Side-chain replacements in a minibinder against a halobacterial TrmB-type protein

The target is a transcription regulator TrmB N-terminal domain-containing protein from Halobacteria, possibly one domain of it. The site is a mostly helical patch.

Target sequence: MELTHDTAHPAGLPSELDSAQAKLVYFYLEASEGATATDLHQSLGLPKLAILSVLNSLASQGLVEQTDATYVATDSTRRNN

Starting binder, 90 residues: SILRITIKLSKPSKKIEALIKQIAEVQDEVLERKFGPDIYLVKFREYGIRYSLILDKNNRLDLEMDAGPGKPLSPDAVADFLNLVATALQ

Folding the sequences together gives this model.
Amino acid sequence: MELTHDTAHPAGLPSELDSAQAKLVYFYLEASEGATATDLHQSLGLPKLAILSVLNSLASQGLVEQTDATYVATDSTRRNN
Amino acid sequence: SILRITIKLSKPSKKIEALIKQIAEVQDEVLERKFGPDIYLVKFREYGIRYSLILDKNNRLDLEMDAGPGKPLSPDAVADFLNLVATALQ
Repeated sequence: MELTHDTAHPAGLPSELDSAQAKLVYFYLEASEGATATDLHQSLGLPKLAILSVLNSLASQGLVEQTDATYVATDSTRRNN
Repeated sequence: SILRITIKLSKPSKKIEALIKQIAEVQDEVLERKFGPDIYLVKFREYGIRYSLILDKNNRLDLEMDAGPGKPLSPDAVADFLNLVATALQ
């Protein structure tokens, strides 16, 4: 149960790391108009496994689309599905 | 320290097959890869941890993380690995 981490202190909480990473990855993809996992790894300094975990989670939520090796943030009119 | 998990899937999972291929394409230090009708397998190393994902023809998914003797597994690495697999199992 991760509720105690989320409700206690936002700054420095372990459970918030994935959420903070997801925001950072999404922001980068939106600003760059697309990136590969290698681009994200090199630019953000996160392990490639962490990058893939975030990207695949965002894709499952419809926030990111993948074409070949490139990931792109889904525009706001298509999100929430 | 070593984490090993075996999951018996109720049916074939194309998402897990795709995940194994994705990892093999993205990771810098792939130790072994095999993609065929009987097995999908990738083993890789990142930041001192050896990982294994093996999906066999009986829909058994074997997962492993190995940080080596006397070294703890990073909680963040465990969370990232398990989340990656869990997302593919949805």

The site runs from target Pro47 through Lys48, Leu49, Ala50, Leu52 and Ser53 to Asn56, with Tyr71 on a nearby strand. The binder meets it with two helices, two strands and adjoining loops. All structures and effects reported here are computed, not measured. Each step is compared with the parent, the best design up to that point.

The first step is E46M. Binder Glu46, on a strand, rests against target Pro47 and Lys48 and hydrogen-bonds to the backbone of Lys48 and Leu49. The predicted effect is unfavorable for binding. The variant has no reliable placement, probably because methionine cannot take over the carboxylate's backbone hydrogen bonds.

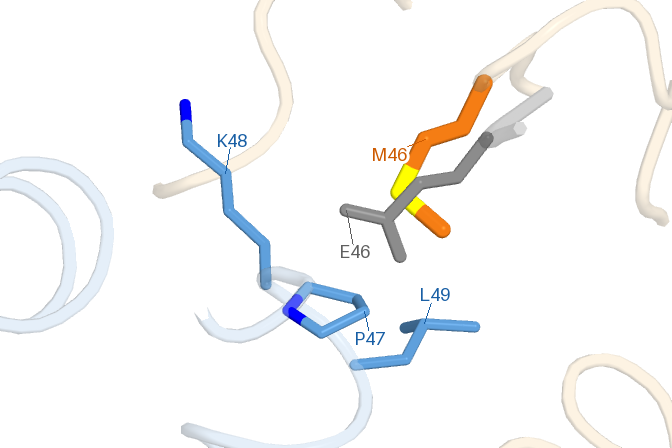
E46M beside target Pro47, Lys48 and Leu49, with the old side chain gray, the new one orange and target residues blue. Only one of the repeated predictions is pictured each time, with dashes for its possible hydrogen bonds; the text follows the consensus of the predictions, so the two can differ.

Next, D80S replaces a binder aspartate in the second helix that contacts target Ala50 and hydrogen-bonds through backbone to Ser53. Predicted affinity rises, and this variant becomes the parent. Serine makes the same contacts, so they do not explain the gain; a smaller, uncharged side chain may simply fit better.

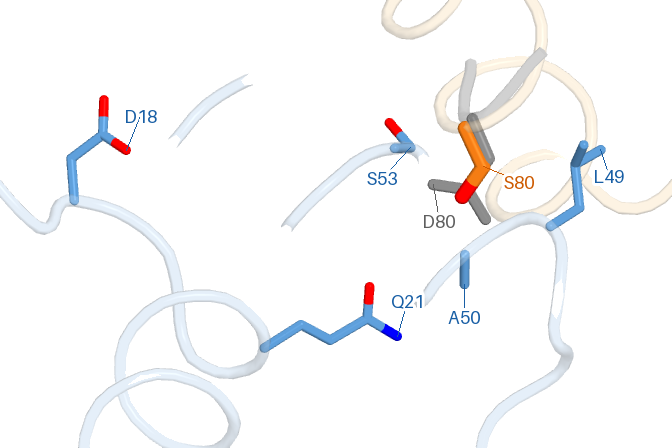
D80S with target Asp18, Gln21, Leu49, Ala50 and Ser53.

F44Y adds a hydroxyl to a binder strand residue whose ring lies against target Leu49. The model expects binding to fall, and it cannot place the variant with confidence. The hydroxyl may be too bulky or too polar for this hydrophobic contact.

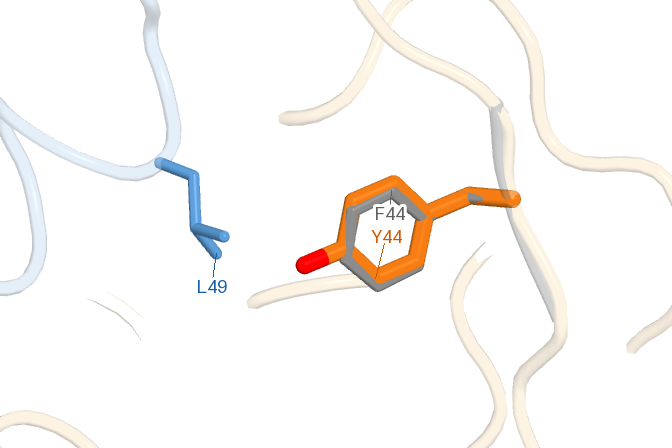
F44Y near target Leu49, with the variant laid onto the parent's pose.

L19Q, L84Q and T87H enter together. Binder Leu19 grazes target Asn56, Thr87 rests against it, and Leu84 spans Leu49, Leu52, Ser53 and Asn56. The modelled association deteriorates sharply, leaving no dependable pose. A polar glutamine against the target's leucines is a plausible cause, though L84Q is not tested alone.

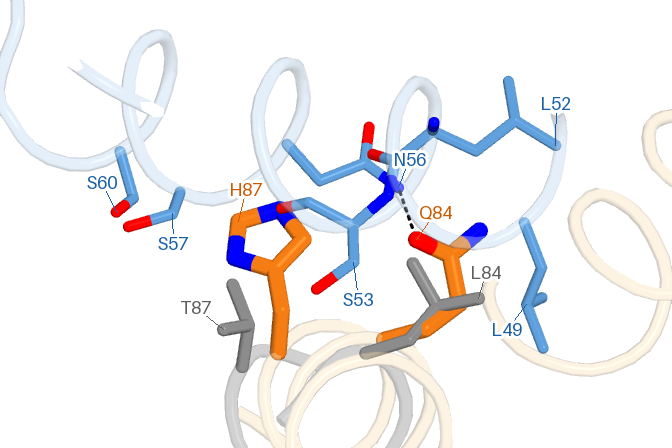
L84Q and T87H with target Leu49, Leu52, Ser53, Asn56, Ser57 and Ser60.

The following step combines D28T, Y47D and L53A. In the binder's loops, Asp28 forms a salt bridge with target Lys48 and Tyr47 leans on target Pro47; binder Leu53 has no stable target contact. The computed effect is favorable, and all three are carried forward. Thr28 hydrogen-bonds to Lys48, Asp47 only brushes Pro47, and Ala53 stays off the interface. These lighter contacts do not account for the improvement.

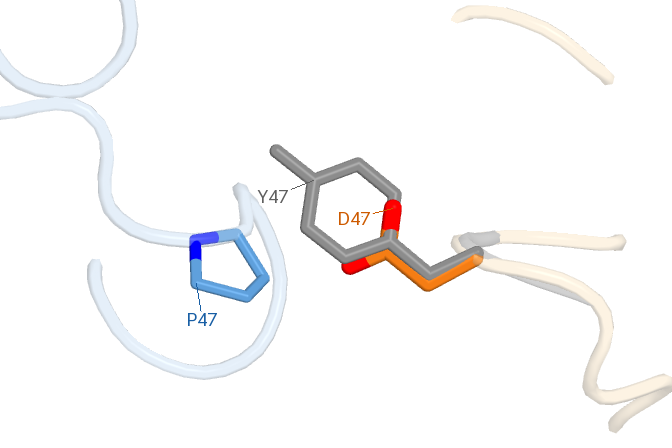
Y47D near target Pro47, with the old binder laid onto the new pose.

I23R changes a residue of the binder's first helix that lightly touches target Leu52. Predicted affinity falls steeply. The binder adopts a different pose, in which Arg23 has no lasting target contact. A long, charged side chain may disturb the hydrophobic packing that positions this helix.

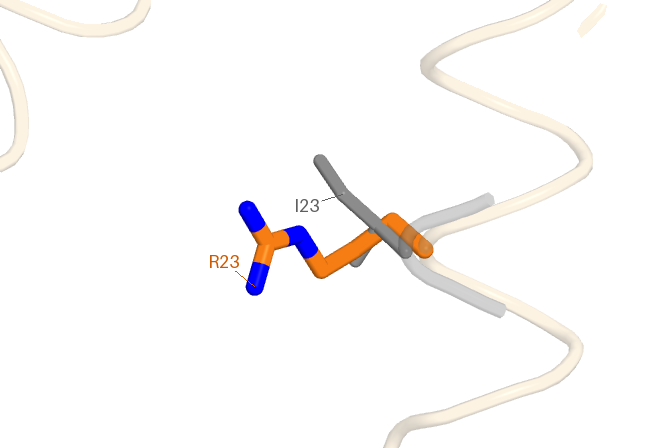
I23R, with the old binder laid onto the new pose and no target residue close enough to draw.

T28D restores the starting residue where binder Thr28 hydrogen-bonds to target Lys48. The model expects binding to rise, and the replacement joins the parent. The salt bridge returns, although binder Asn83 loses its hydrogen bond to target Ser53. Charge pairing likely supplies the gain, which suggests that the earlier three-part improvement comes from Y47D, L53A or both.

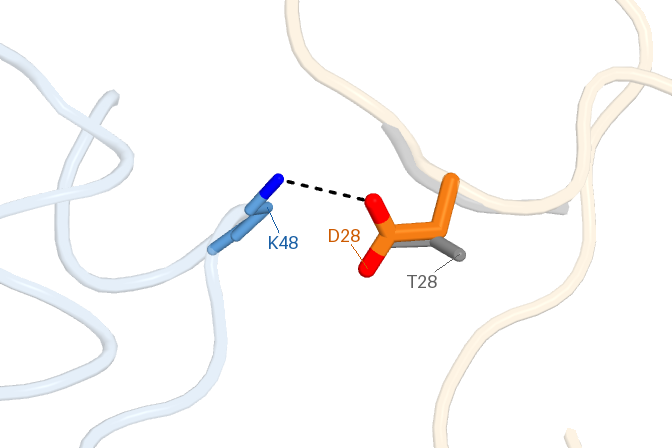
T28D beside target Lys48.

Q27M, D47A and Y51F are then combined. Binder Gln27 grazes target Lys48 and Leu49, Asp47 grazes Pro47, and Tyr51 sits against Leu49. The modelled association seems to hold, and the parent is unchanged. Met27 settles against Lys48, Leu49 and Leu52, and Phe51 keeps the Leu49 contact. However, Ala47 leaves the interface and binder Glu46 no longer rests on Lys48, so gains and losses may cancel.

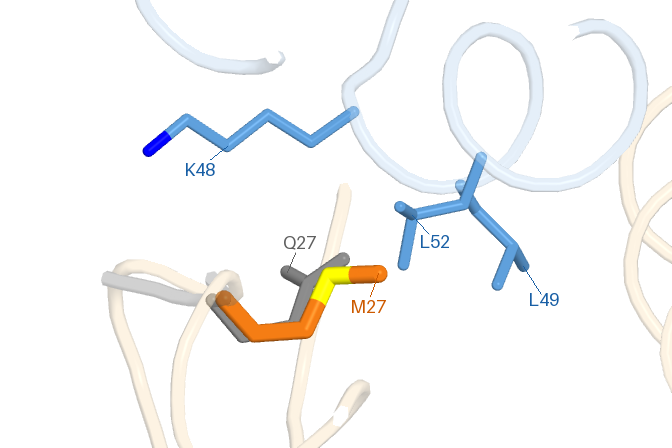
Q27M with target Lys48, Leu49 and Leu52.

S80N enlarges binder Ser80, which contacts target Ala50. The predicted effect is unfavorable. Asparagine keeps that contact, so no lost interaction explains the decline. Because it is neutral yet about as large as aspartate, serine's advantage probably involves size and not just charge.

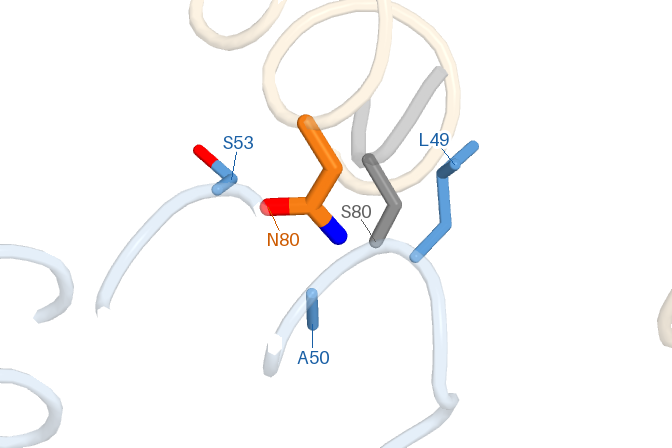
S80N with target Leu49, Ala50 and Ser53.

G36T, S52A and S80D come next. Binder Gly36 and Ser52 make no persistent target contact, while Ser80 meets target Ala50. Computed affinity drops by a large margin. Asp80 still meets Ala50, and the other two remain away from the target. The return of aspartate probably contributes, given the D80S result, but replacing a loop glycine could also strain the binder's fold.

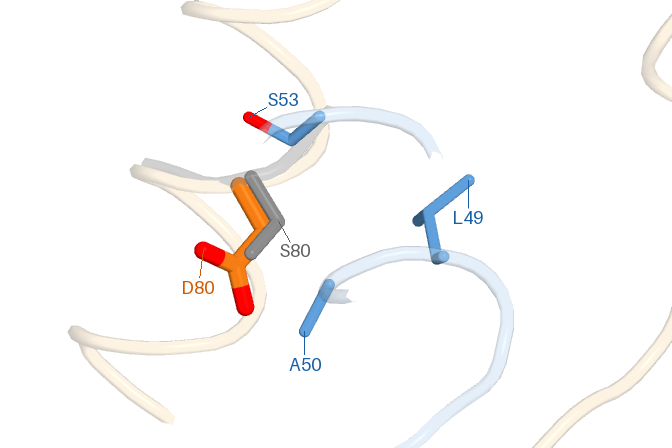
S80D with target Leu49, Ala50 and Ser53.

D28F, S80E and L84A alter the binder's salt bridge to target Lys48, its contact with Ala50, and its broad contact from Leu49 to Asn56, respectively. The model expects binding to fall greatly and finds no convincing pose. Each could contribute: phenylalanine cannot pair with lysine's charge, glutamate is much larger than serine, and alanine covers far less surface than leucine.

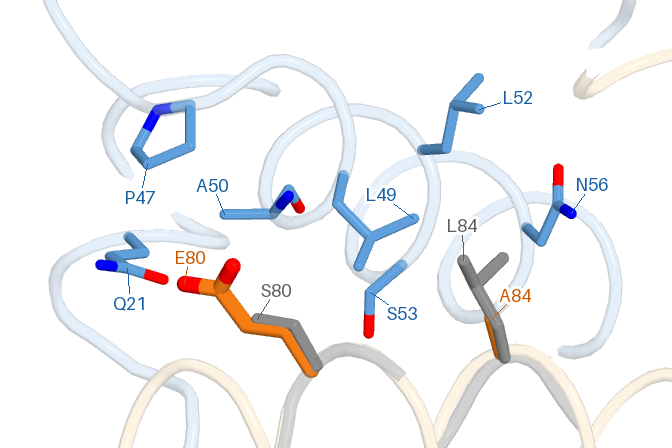
L84A and S80E near target Leu49, Ala50, Leu52, Ser53 and Asn56, with the variant laid onto the parent's pose.

Another step makes Q27A, E46W, D47L and N83L. Binder Glu46 holds the backbone of target Lys48 and Leu49. The others touch only lightly, Gln27 at those same residues, Asp47 at Pro47 and Asn83 at Ser53. The predicted association deteriorates severely, and the binder's position becomes uncertain. Loss of the Glu46 hydrogen bonds would be consistent with E46M, though the four effects cannot be separated.

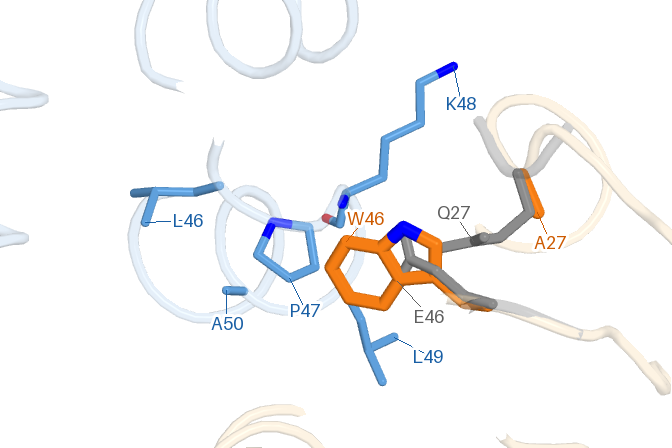
E46W and Q27A near target Pro47, Lys48 and Leu49, with the variant laid onto the parent's pose.

Q27M, D28T, R33V and F81L follow. Binder Gln27 skims target Lys48 and Leu49, Asp28 pairs with Lys48, Arg33 has no regular target contact, and Phe81 lies against Leu49. The computed effect is favorable, and all four pass into the parent. Met27 again covers Lys48, Leu49 and Leu52, while Thr28 trades the salt bridge for a hydrogen bond. Leu81 only grazes Leu49, and Val33 stays off the interface. Methionine's hydrophobic packing may help, but its earlier appearance brings no net gain, and the credit cannot be assigned.

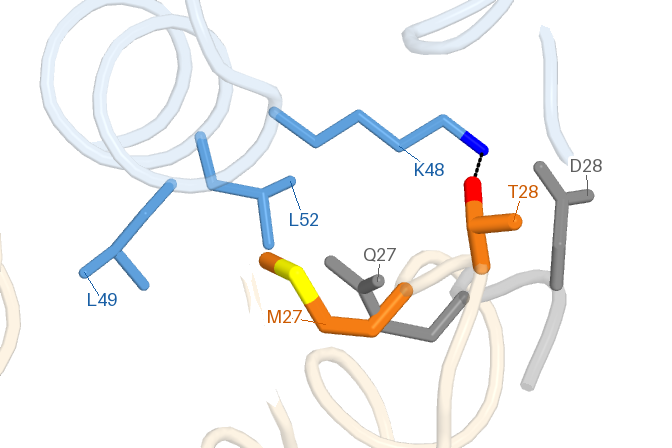
Q27M and D28T with target Lys48, Leu49 and Leu52.

V26H, E46D and L84V change three well-engaged binder residues. Val26 contacts target Ala37, Lys48 and Leu52 and has a backbone hydrogen bond to Lys48; Glu46 binds the Lys48 and Leu49 backbone; Leu84 reaches from Leu49 to Asn56. Predicted affinity falls sharply. The hydrogen bonds survive, but His26 no longer lies against Lys48 and Val84 reaches only Ser53. Binder Phe44 loses Leu49, while Asp47 closes on Pro47 and Leu81 on Leu49. Poorer coverage of the target's leucines is a likely reason.

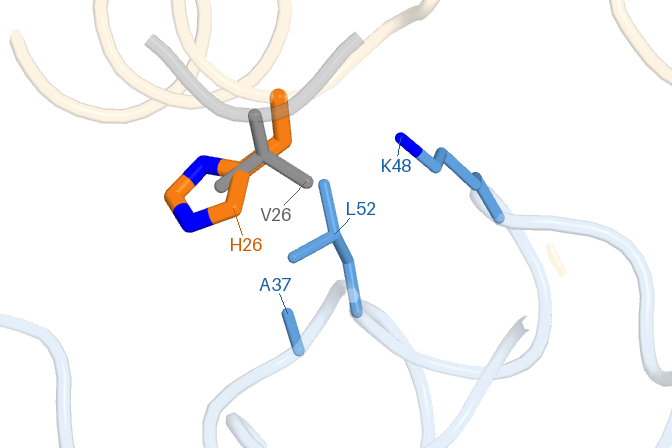
V26H with target Ala37, Lys48 and Leu52.

K11E, S80D and L81F are applied together. Binder Lys11 has no consistent target contact, Ser80 now rests on target Leu49, and Leu81 brushes it. The model expects a large fall in binding. Asp80 contacts Leu49 and Ala50, and Phe81 presses on Leu49, but binder Leu84 loses that residue. The larger side chains may crowd Leu84 away, and the charge reversal at Glu11, still off the interface, could also matter.

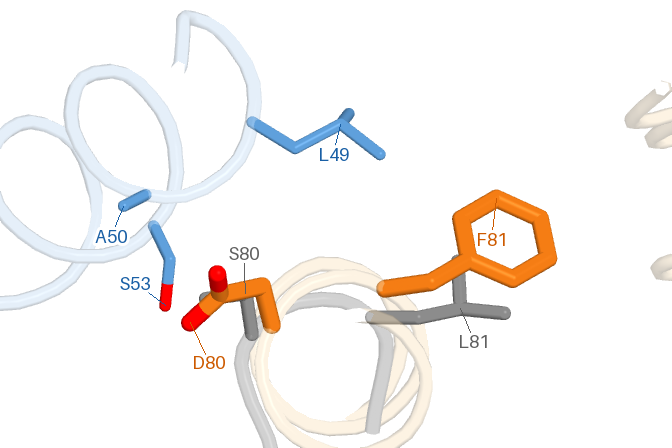
S80D and L81F with target Leu49, Ala50 and Ser53.

L84I swaps isomers where binder Leu84 contacts target Leu49, Leu52, Ser53 and Asn56. The modelled association seems to hold, and the parent keeps leucine. Ile84 gives up Asn56, and binder Phe44 loses Leu49. Isoleucine still covers both target leucines, which appears to be the main requirement here.

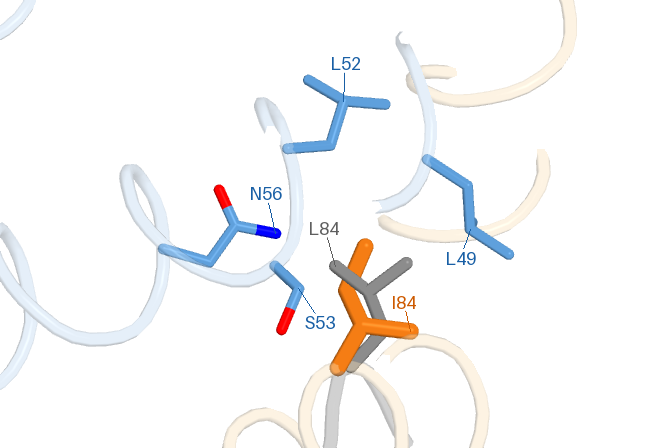
L84I with target Leu49, Leu52, Ser53 and Asn56.

I23L, M27R and Q90T form the next step. Binder Ile23 grazes target Leu52, Met27 covers Lys48, Leu49 and Leu52, and Gln90 grazes Ser60. The predicted effect is strongly unfavorable, with no trustworthy pose. Arg27 would put positive charge beside Lys48 and against two leucines, a plausible cause that this combination does not isolate.

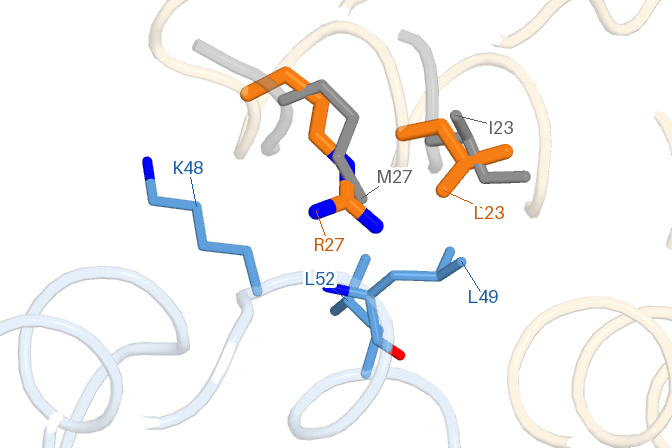
M27R and I23L with target Lys48, Leu49 and Leu52.

The best design overall differs from the start by Q27M, D28T, R33V, Y47D, L53A, D80S and F81L. Its predicted binding is far better than that of the start, and its interface is modelled with confidence.

Final binder: SILRITIKLSKPSKKIEALIKQIAEVMTEVLEVKFGPDIYLVKFREDGIRYSAILDKNNRLDLEMDAGPGKPLSPDAVASLLNLVATALQ

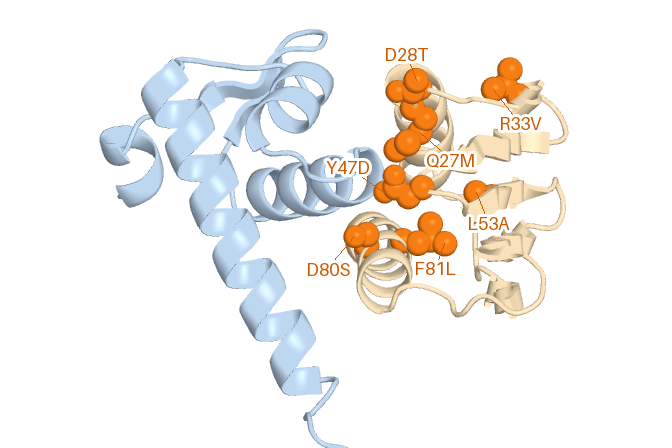
The final complex, with the target pale blue, the binder pale orange and side chains that differ from the start as orange spheres.

For this target, the predictions favor a hydrophobic cover over Leu49 and Leu52, edged with hydrogen bonds. The binder supplies that cover through Val26, Met27, Phe44, the ring of Tyr51, and leucine or isoleucine at position 84. Binder Glu46 holds the exposed backbone of target Lys48 and Leu49, a role that appears to need a hydrogen-bond acceptor. Binder position 28 offers Lys48 a polar partner: aspartate is preferred in the direct comparison, although threonine serves in the best design. Position 80 favors a small serine. Binder Gln22 hydrogen-bonds to target Asn56 and Tyr71, Asn83 hydrogen-bonds to Ser53, and Thr87 rests on Asn56, though none of these is tested alone.

The single replacements argue against methionine at binder position 46, tyrosine at 44, arginine at 23, and aspartate or asparagine at 80. With less certainty, the combined steps argue against polar or shorter side chains at 84, histidine at 26 and arginine at 27.